Mutating an antibody Fv against human S100-A7

Target, human protein S100-A7: SNTQAERSIIGMIDMFHKYTRRDDKIEKPSLLTMMKENFPNFLSACDKKGTNYLADVFEKKDKNEDKKIDFSEFLSLLGDIATDYHKQSHGAAPCSGGSQ

Starting Fv, with each chain numbered sequentially: VH: QVQLVESGGGVVRPGRSLRLSCAASGFTFSSYGMNWVRQAPGKGLEWVAYISPGGSVKYYRDSVKGRFTISRDDSKNTLYLQMNSLRTEDTAVYYCARFFEYYDGDQTEEIGMDVWGLGTTVTVSS VL: DIVMTQSPLSLSVTPGEPASISCRSSQSLLDGDDRILLDWYLQKPGHSPQLLIYLASNRYSGVPDRFSGSGSGTEYTLKISRVEAEDVGVYYCMQDLLNPPTFGQGTKLEIK

Backbone model:
């Protein structure tokens, strides 16, 4: 049986595959949809601070410039969001790290 | 010429299993991504599952995930759908369909389902 | 899931007259290369579906040029310039941008 940590990783993989096309990559419109559906509170907090998080997130994470996000780039994005939540757990305001 | 023929449908009770087959001929089967699409009686079309060329990537609609398994045997030019834990809402005609390989001048992409089989009927009733 | 809504759900057309079928998506169907990932299919009575239009406006091989597709934003249209008896059936739009691929509910075309 899977541990809680293993189930969490599988859940991230399942989320990724909900938004991929058949080449196993996420296209820009789908990434924006994924963010809106799965991280609405994070996005709202950024909006309240005047930060449009979605404006450049795709270009920042599309490191090979093929206009698609592979799984490793997707995990990098999740890491940025998780880092923001971690800072909040230590007293920082939401969306305090800015664009990373 | 280019042809897909499904088989393996039947009448079964809820909770049972069926295995559908789709025999391909007239084209290089191993080069094409394949789909199962179903149509409940008197209803519209509903995509069920996809498998990539080579079989390394598979996708399923949420309502069948964990119960259905798509697979392919390229040496036999055959696509399969193993359907376990069948429910009455799985009652439908099941079609196999291949993706059209569209070349945009740079890369080949799977766009549009250009060849469909005739369908095989699955009825799940108590 | 992207919801695809077709209208009308049924239409009767006099042979030789034009027909127009609309499909609305719950979000834009543009991909990262500005292509519209929308297909149109026809299912003739007693037959399996057949591909008519891909990428919103490209006719599949062998499809008569009286069929045309267009659209922008979230609204897409299939037009038949002169309906013939062989065009009878149910027309479906399908999006292939976001997993899972989803179909409209269908538009039944009949001859008056």
């Amino acid at each position: 049986s899977n541990t809680q940590a293993e189930r969490s990783i599988i859940g991230m993989i399942d989320m990724f595959h909900k938004y991929t096309r058949r080449d196993d990559k996420i296209e820009k419109p789908s990434l924006l949809t994924m963010m809106k559906e799965n991280f609405p509170n994070f996005l709202s907090a950024c909006d309240k601070k005047g930060t449009n998080y979605l404006a450049d997130v795709f270009e920042k994470k599309d490191k090979n410039e093929d206009k698609k996000i592979d799984f490793s780039e997707f995990l990098s994005l999740l890491g940025d969001i998780a880092t923001d939540y971690h800072k909040q757990s230590h007293g920082a305001a939401p969306c305090s790290g800015g664009s990373q | 010429q280019v042809q897909l023929v499904e088989s393996g449908g039947g009448v079964v009770r809820p909770g049972r299993s069926l295995r559908l087959s789709c025999a391909a001929s007239g084209f290089t089967f191993s080069s094409y991504g394949m789909n199962w699409v179903r149509q409940a009686p008197g209803k519209g079309l509903e995509w069920v599952a996809y498998i990539s060329p080579g079989g390394s990537v598979k996708y399923y609609r949420d309502s069948v995930k964990g119960r259905f398994t798509i697979s392919r045997d390229d040496s036999k030019n055959t696509l399969y759908l193993q359907m376990n834990s069948l429910r009455t809402e799985d009652t439908a005609v099941y079609y196999c369909a291949r993706f059209f390989e569209y070349y945009d001048g740079d890369q080949t992409e799977e766009i549009g389902m250009d060849v469909w089989g005739l369908g095989t009927t699955v009825t799940v009733s108590s | 899931d992207i919801v695809m809504t077709q209208s009308p759900l049924s239409l009767s057309v006099t042979p030789g007259e034009p027909a127009s079928i609309s499909c609305r998506s719950s979000q834009s169907l543009l991909d990262g290369d500005d292509r519209i990932l929308l297909d149109w299919y026809l299912q003739k009575p007693g037959h399996s579906p057949q591909l008519l239009i891909y990428l919103a406006s490209n006719r599949y091989s062998g499809v008569p040029d009286r069929f045309s597709g267009s659209g922008s934003g979230t609204e897409y249209t299939l037009k038949i310039s002169r309906v013939e008896a062989e065009d009878v059936g149910v027309y479906y739009c399908m999006q292939d941008l976001l997993n899972p691929p989803t179909f409209g509910q269908g538009t039944k075309l009949e001859i008056k």

All structures and binding outcomes here are computed by a structure prediction model, and none is measured in an experiment.

Step 1. What do the light-chain mutations L37M, L98W and N99H do together? Prediction: computed binding goes down, and the starting design remains the parent, the best design so far and the base for the next step. Position 37 lies in CDR-L1, while 98 and 99 are neighbours in CDR-L3 that both acquire larger, ring-bearing side chains. The model cannot place the Fv reliably before or after, so no contact explains the loss and no single mutation can be blamed.

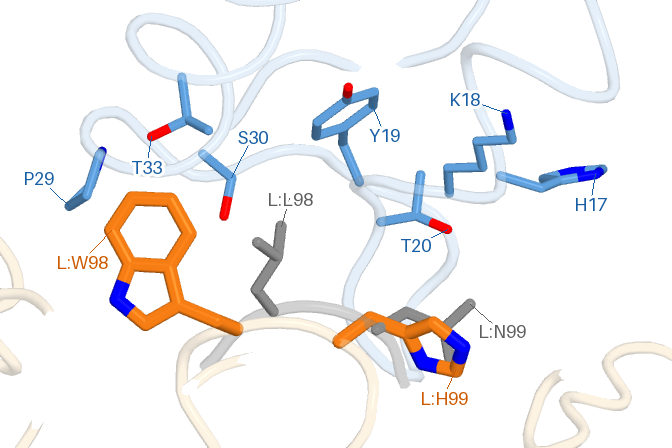
Light-chain L98W and N99H are shown with the old side chains in gray, the new ones in orange, and target residues, including H17, K18, Y19 and T20, in blue. In every panel, a dashed line is a polar contact in that particular model; the text counts only contacts that most of the models share.

Step 2. How does light-chain D33N, in CDR-L1, affect the design? Prediction: computed binding is essentially unchanged, and the parent stays. Asparagine keeps the size of aspartate while removing its negative charge. Neither version settles into a dependable position on the target, which leaves the role of that charge open.

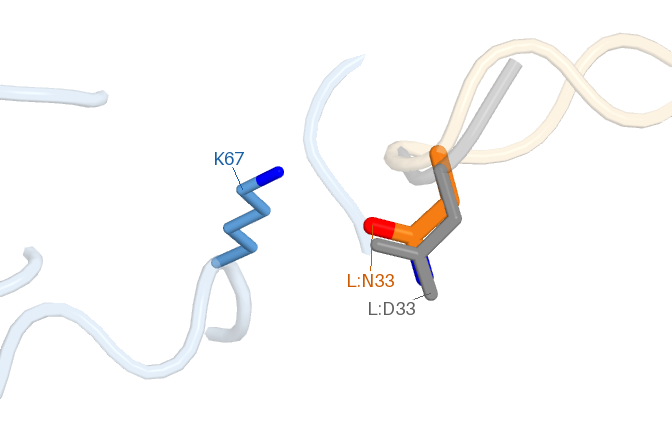
Light-chain D33N is shown with target K67.

Step 3. What follows from combining heavy-chain Y50D with light-chain G32D and D96R? Prediction: the calculation disfavors the set, and it is dropped. An aromatic ring in CDR-H2 becomes a short acid, a flexible glycine in CDR-L1 gains an acidic side chain, and a charge in CDR-L3 flips from negative to positive. Both complexes are too uncertain for their contacts to be read, and the effects of the mutations cannot be separated.

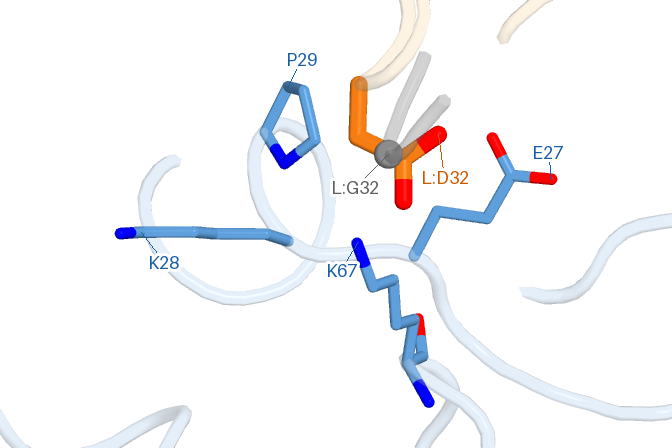
Light-chain G32D is shown with target E27, K28, P29 and K67.

Step 4. What does light-chain L30V do in CDR-L1? Prediction: there is no clear gain or loss, so leucine stays. Valine is still hydrophobic, but shorter and branched nearer the backbone. The placement of the Fv remains unresolved with either residue.

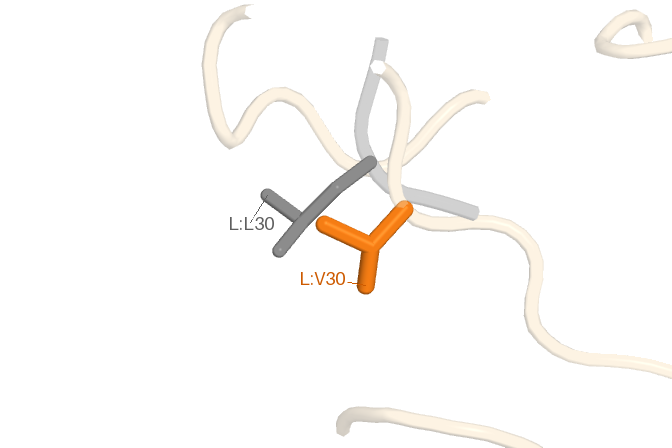
Light-chain L30V is shown, with no target residue near enough to draw.

Step 5. How does the design respond to light-chain L98I in CDR-L3? Prediction: computed binding holds about level, and the mutation is not kept. Isoleucine moves the branch point of the side chain while preserving its volume and hydrophobicity. Again there is no trustworthy interface to compare.

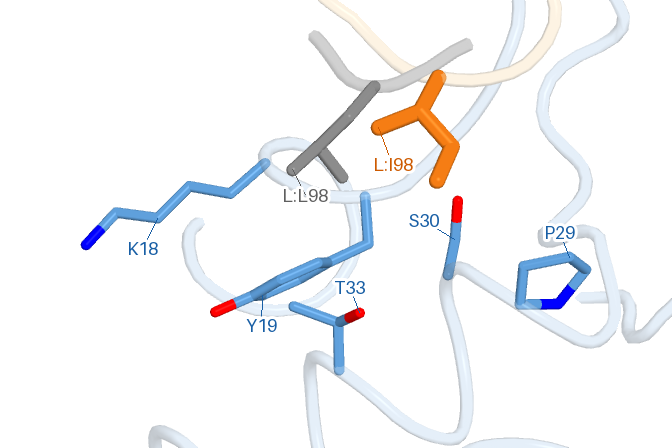
Light-chain L98I is shown with target K18, Y19, P29, S30 and T33.

Step 6. What does heavy-chain F99Y do in CDR-H3? Prediction: it brings a large predicted gain, and this design becomes the parent. Where the phenylalanine version has no reliable placement, the Fv now takes a defined position, with heavy-chain Y99 lying against target R22 and hydrogen bonding to it. Tyrosine suits arginine because it offers both a flat ring and a hydroxyl that can accept a hydrogen bond. The added hydroxyl may help settle the complex, although the whole interface emerges at once, so the gain need not come from that bond alone.

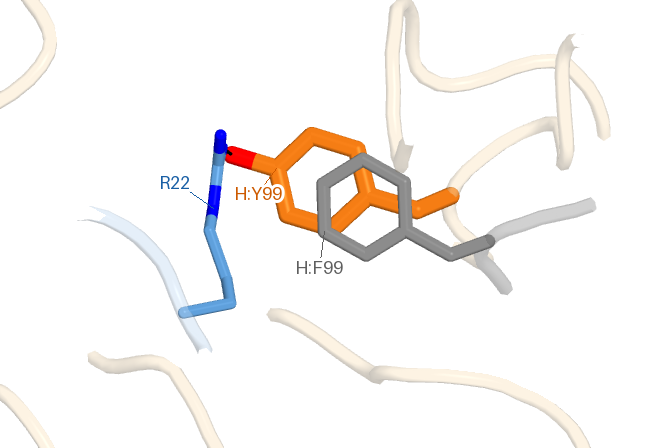
Heavy-chain F99Y is shown with target R22.

Step 7. What happens when heavy-chain F100L and E110D, in CDR-H3, are joined by light-chain P101L, in CDR-L3? Prediction: computed binding goes up, and all three pass into the new parent. Heavy-chain E110 rests against target R22 and hydrogen bonds to it through the backbone, whereas D110 forms salt bridges with both target R21 and R22. Heavy-chain position 100 has no consistent target contact in either form, and light-chain L101 only grazes R22.

Elsewhere, the backbone of light-chain G32 gains a hydrogen bond to target E27, and light-chain D31 replaces heavy-chain E109 as a like charge near that glutamate. Light-chain Q27 loses its hydrogen bond to target E37, and light-chain D31 no longer lies against target P29. The new salt bridges are a plausible source of the gain, but this step alone cannot assign the credit.

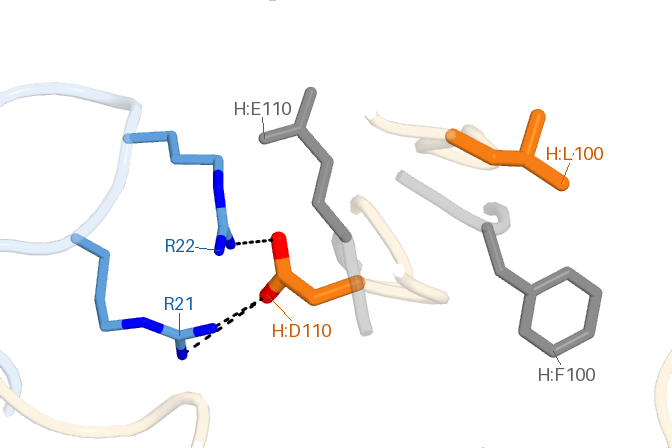
Heavy-chain E110D and F100L are shown with target R21 and R22.

Step 8. What is the effect of light-chain L30W in CDR-L1? Prediction: the result is a predicted loss, and the parent is retained. Leucine brushes target P29, while the much larger tryptophan finds no lasting contact. Light-chain G32 loses its backbone hydrogen bond to target E27, and light-chain N99 stops resting against target K18. In exchange, light-chain R35 forms a salt bridge with target E27, the light-chain L97 backbone bonds to target R21, and light-chain L98 meets target K18. The bulky ring seems to rearrange the light-chain loops in a way that costs more than it returns.

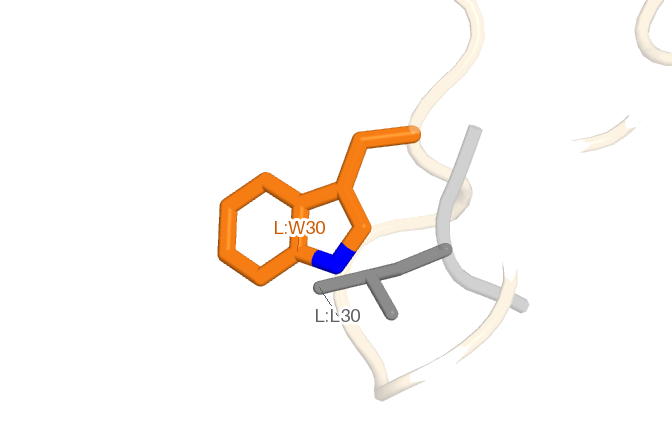
Light-chain L30W is shown, with no target residue within drawing range.

Step 9. How does heavy-chain V57E, in CDR-H2, fare? Prediction: computed binding falls sharply, and valine stays. In the parent, this valine sits against target D24, and with glutamate the model no longer finds a dependable complex. A likely reason is that the mutation puts a negative charge beside an aspartate, where a small neutral side chain can fit without repulsion.

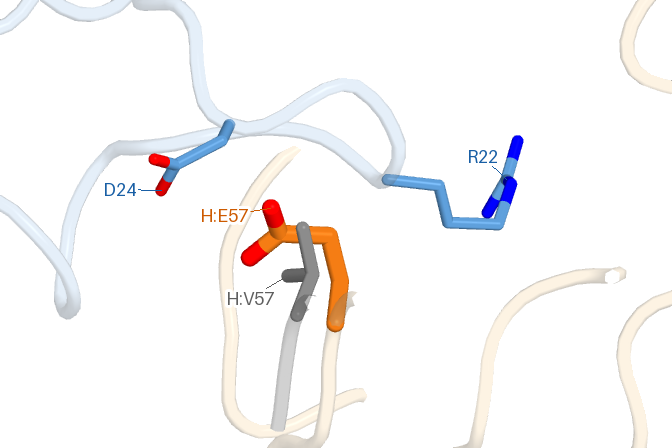
Heavy-chain V57E is shown with target R22 and D24.

Step 10. What happens when heavy-chain D110E restores the original CDR-H3 glutamate? Prediction: the calculation disfavors it, so aspartate is kept. Heavy-chain D110 pairs with both target R21 and R22, but E110 keeps only the R21 salt bridge and comes close to the like charge of target E27. Also lost are the salt bridge from heavy-chain K65 to target D14 and the backbone hydrogen bonds from light-chain G32 and D96 to target E27 and R21, respectively. A new salt bridge between heavy-chain D106 and target K67 does not make up the difference.

This reversal isolates one mutation from step 7 and supports a contribution from the aspartate. Both acids carry the same charge, so side-chain length appears to be what matters.

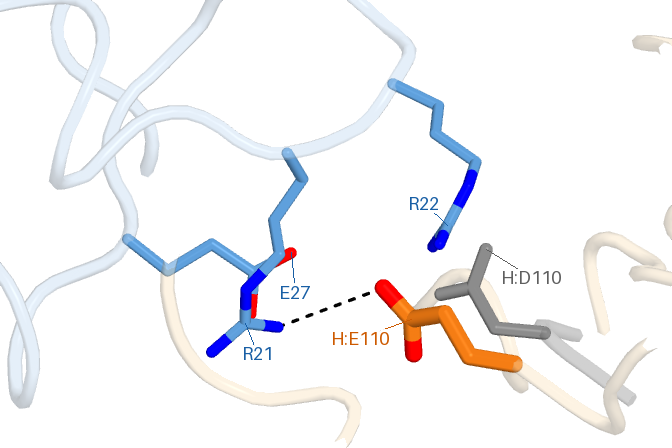
Heavy-chain D110E is shown with target R21, R22 and E27.

Step 11. What does heavy-chain Y50D, in CDR-H2, do on its own? Prediction: it causes a large predicted loss and is discarded. The tyrosine lies against target R22, and with aspartate the Fv has no reliable placement. An acid might seem a natural partner for arginine, but this position probably needs the reach and broad surface of the ring. The same mutation is part of the disfavored set in step 3, though its share of that loss is unknown.

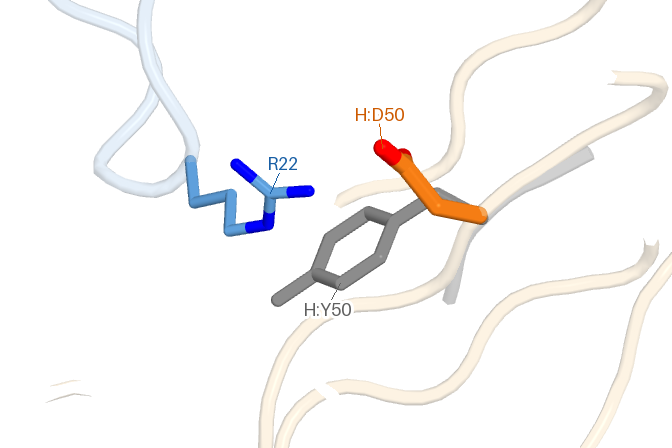
Heavy-chain Y50D is shown with target R22.

Step 12. What happens when heavy-chain Y99F restores the original CDR-H3 phenylalanine? Prediction: computed binding is about the same, and the parent keeps tyrosine. Phenylalanine gives up the hydrogen bond to target R22 but still lies against it, while light-chain D96 trades its backbone hydrogen bond to target R21 for a salt bridge. The hydroxyl that matters so much in step 6 is therefore dispensable here. Perhaps the mutations from step 7 now hold the complex well enough without it, a reminder that the value of a residue depends on the rest of the design.

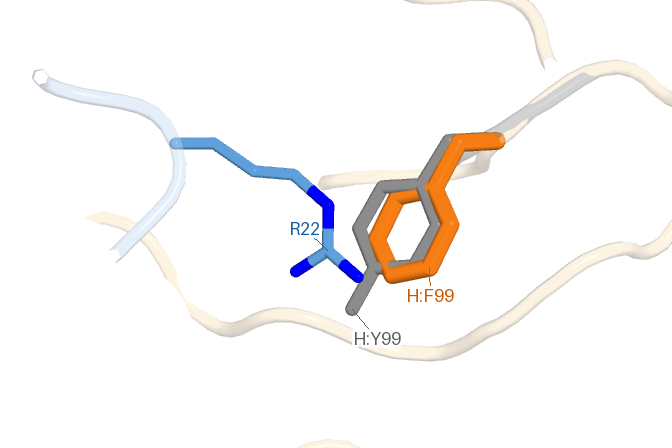
Heavy-chain Y99F is shown with target R22.

Step 13. How does light-chain G32R, in CDR-L1, change the picture? Prediction: the calculation has no clear preference, and glycine remains. Arginine preserves the backbone hydrogen bond to target E27 and adds both close contact and a salt bridge with that residue. It also brings its positive charge near target K68. Attraction and repulsion may roughly cancel, so extra contacts need not mean a predicted gain.

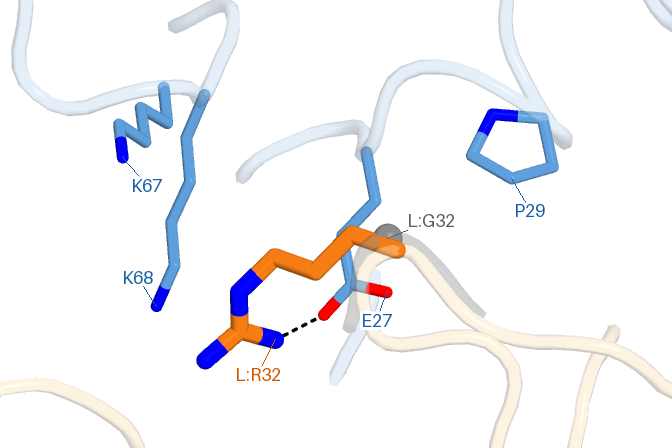
Light-chain G32R is shown with target E27, P29, K67 and K68.

Step 14. What is the effect of light-chain L37Q in CDR-L1? Prediction: computed binding goes up slightly, making this design the parent. Leucine only skims target R21, whereas glutamine fits against it more fully. A polar amide is plausibly a better neighbour for a charged arginine than a hydrocarbon tip is, although no hydrogen bond between them appears in this complex.

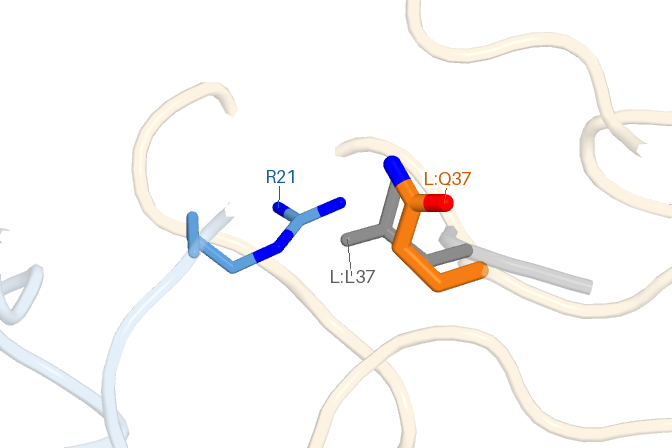
Light-chain L37Q is shown with target R21.

Step 15. How does the design respond to light-chain N99S in CDR-L3? Prediction: it is strongly disfavored by the calculation, and asparagine stays. Light-chain N99 hydrogen bonds to the backbone of target H17 and T20, and it lies against target K18, with which it also shares a backbone-to-backbone hydrogen bond. Serine makes only glancing contact with K18 and T20, probably because it is too short to stand in for the amide, which can both donate and accept hydrogen bonds.

The loss comes despite changes that look helpful. Heavy-chain E101 forms a salt bridge with target R22, heavy-chain D110 settles against that arginine, light-chain Q37 hydrogen bonds to target R21, and light-chain D33 is no longer close to target E27.

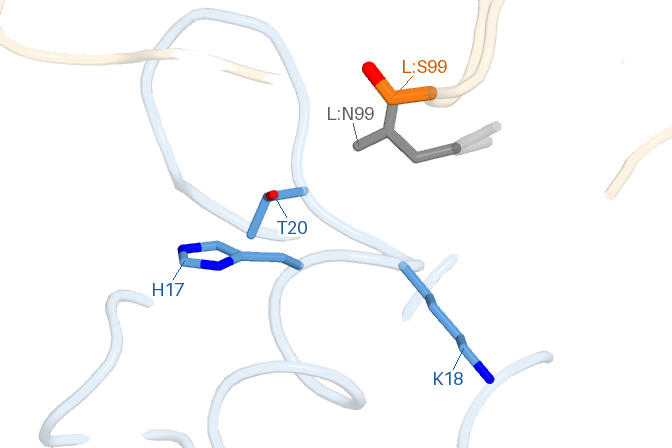
Light-chain N99S is shown with target H17, K18 and T20.

The best design overall is the parent from step 14, carrying heavy-chain F99Y, F100L and E110D and light-chain L37Q and P101L. It shows a large predicted gain over the start, with moderate confidence in the modelled interface.

Final Fv: VH: QVQLVESGGGVVRPGRSLRLSCAASGFTFSSYGMNWVRQAPGKGLEWVAYISPGGSVKYYRDSVKGRFTISRDDSKNTLYLQMNSLRTEDTAVYYCARYLEYYDGDQTEDIGMDVWGLGTTVTVSS VL: DIVMTQSPLSLSVTPGEPASISCRSSQSLLDGDDRIQLDWYLQKPGHSPQLLIYLASNRYSGVPDRFSGSGSGTEYTLKISRVEAEDVGVYYCMQDLLNPLTFGQGTKLEIK

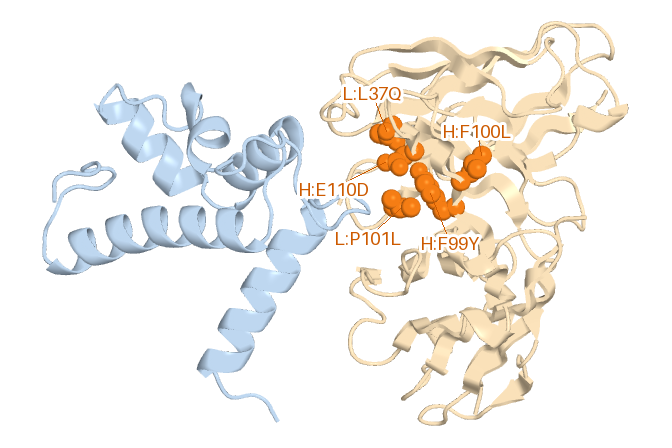
The whole final complex is shown with the target in pale blue, the Fv in pale orange, and the side chains that differ from the start as orange spheres.

Against S100-A7, the predictions favor a binder that surrounds the target loop residues R21 and R22 with aromatic rings and well-placed acids. Target R22 is met by heavy-chain Y50 and by a ring at heavy-chain 99, where tyrosine is favored at first and phenylalanine does about as well later. At heavy-chain 110, aspartate reaches both arginines and is favored over glutamate. Glutamine at light-chain 37 adds a slight predicted benefit beside target R21. Light-chain D31 and D96 form salt bridges with target R21 and R22, respectively, though neither is tested alone.

Nearby, the predictions favor asparagine at light-chain 99, bonding to the target backbone at H17, K18 and T20, and the small neutral valine at heavy-chain 57 against target D24. Light-chain L98 on target Y19 and heavy-chain K65 paired with target D14 extend the modelled interface. The calculation disfavors aspartate at heavy-chain 50, glutamate at heavy-chain 57 or 110, a bulky tryptophan at light-chain 30, and shortening light-chain 99 to serine. On this target, an opposite charge alone does not secure a predicted gain: the length and shape of the side chain, and the charges around it, also seem to count.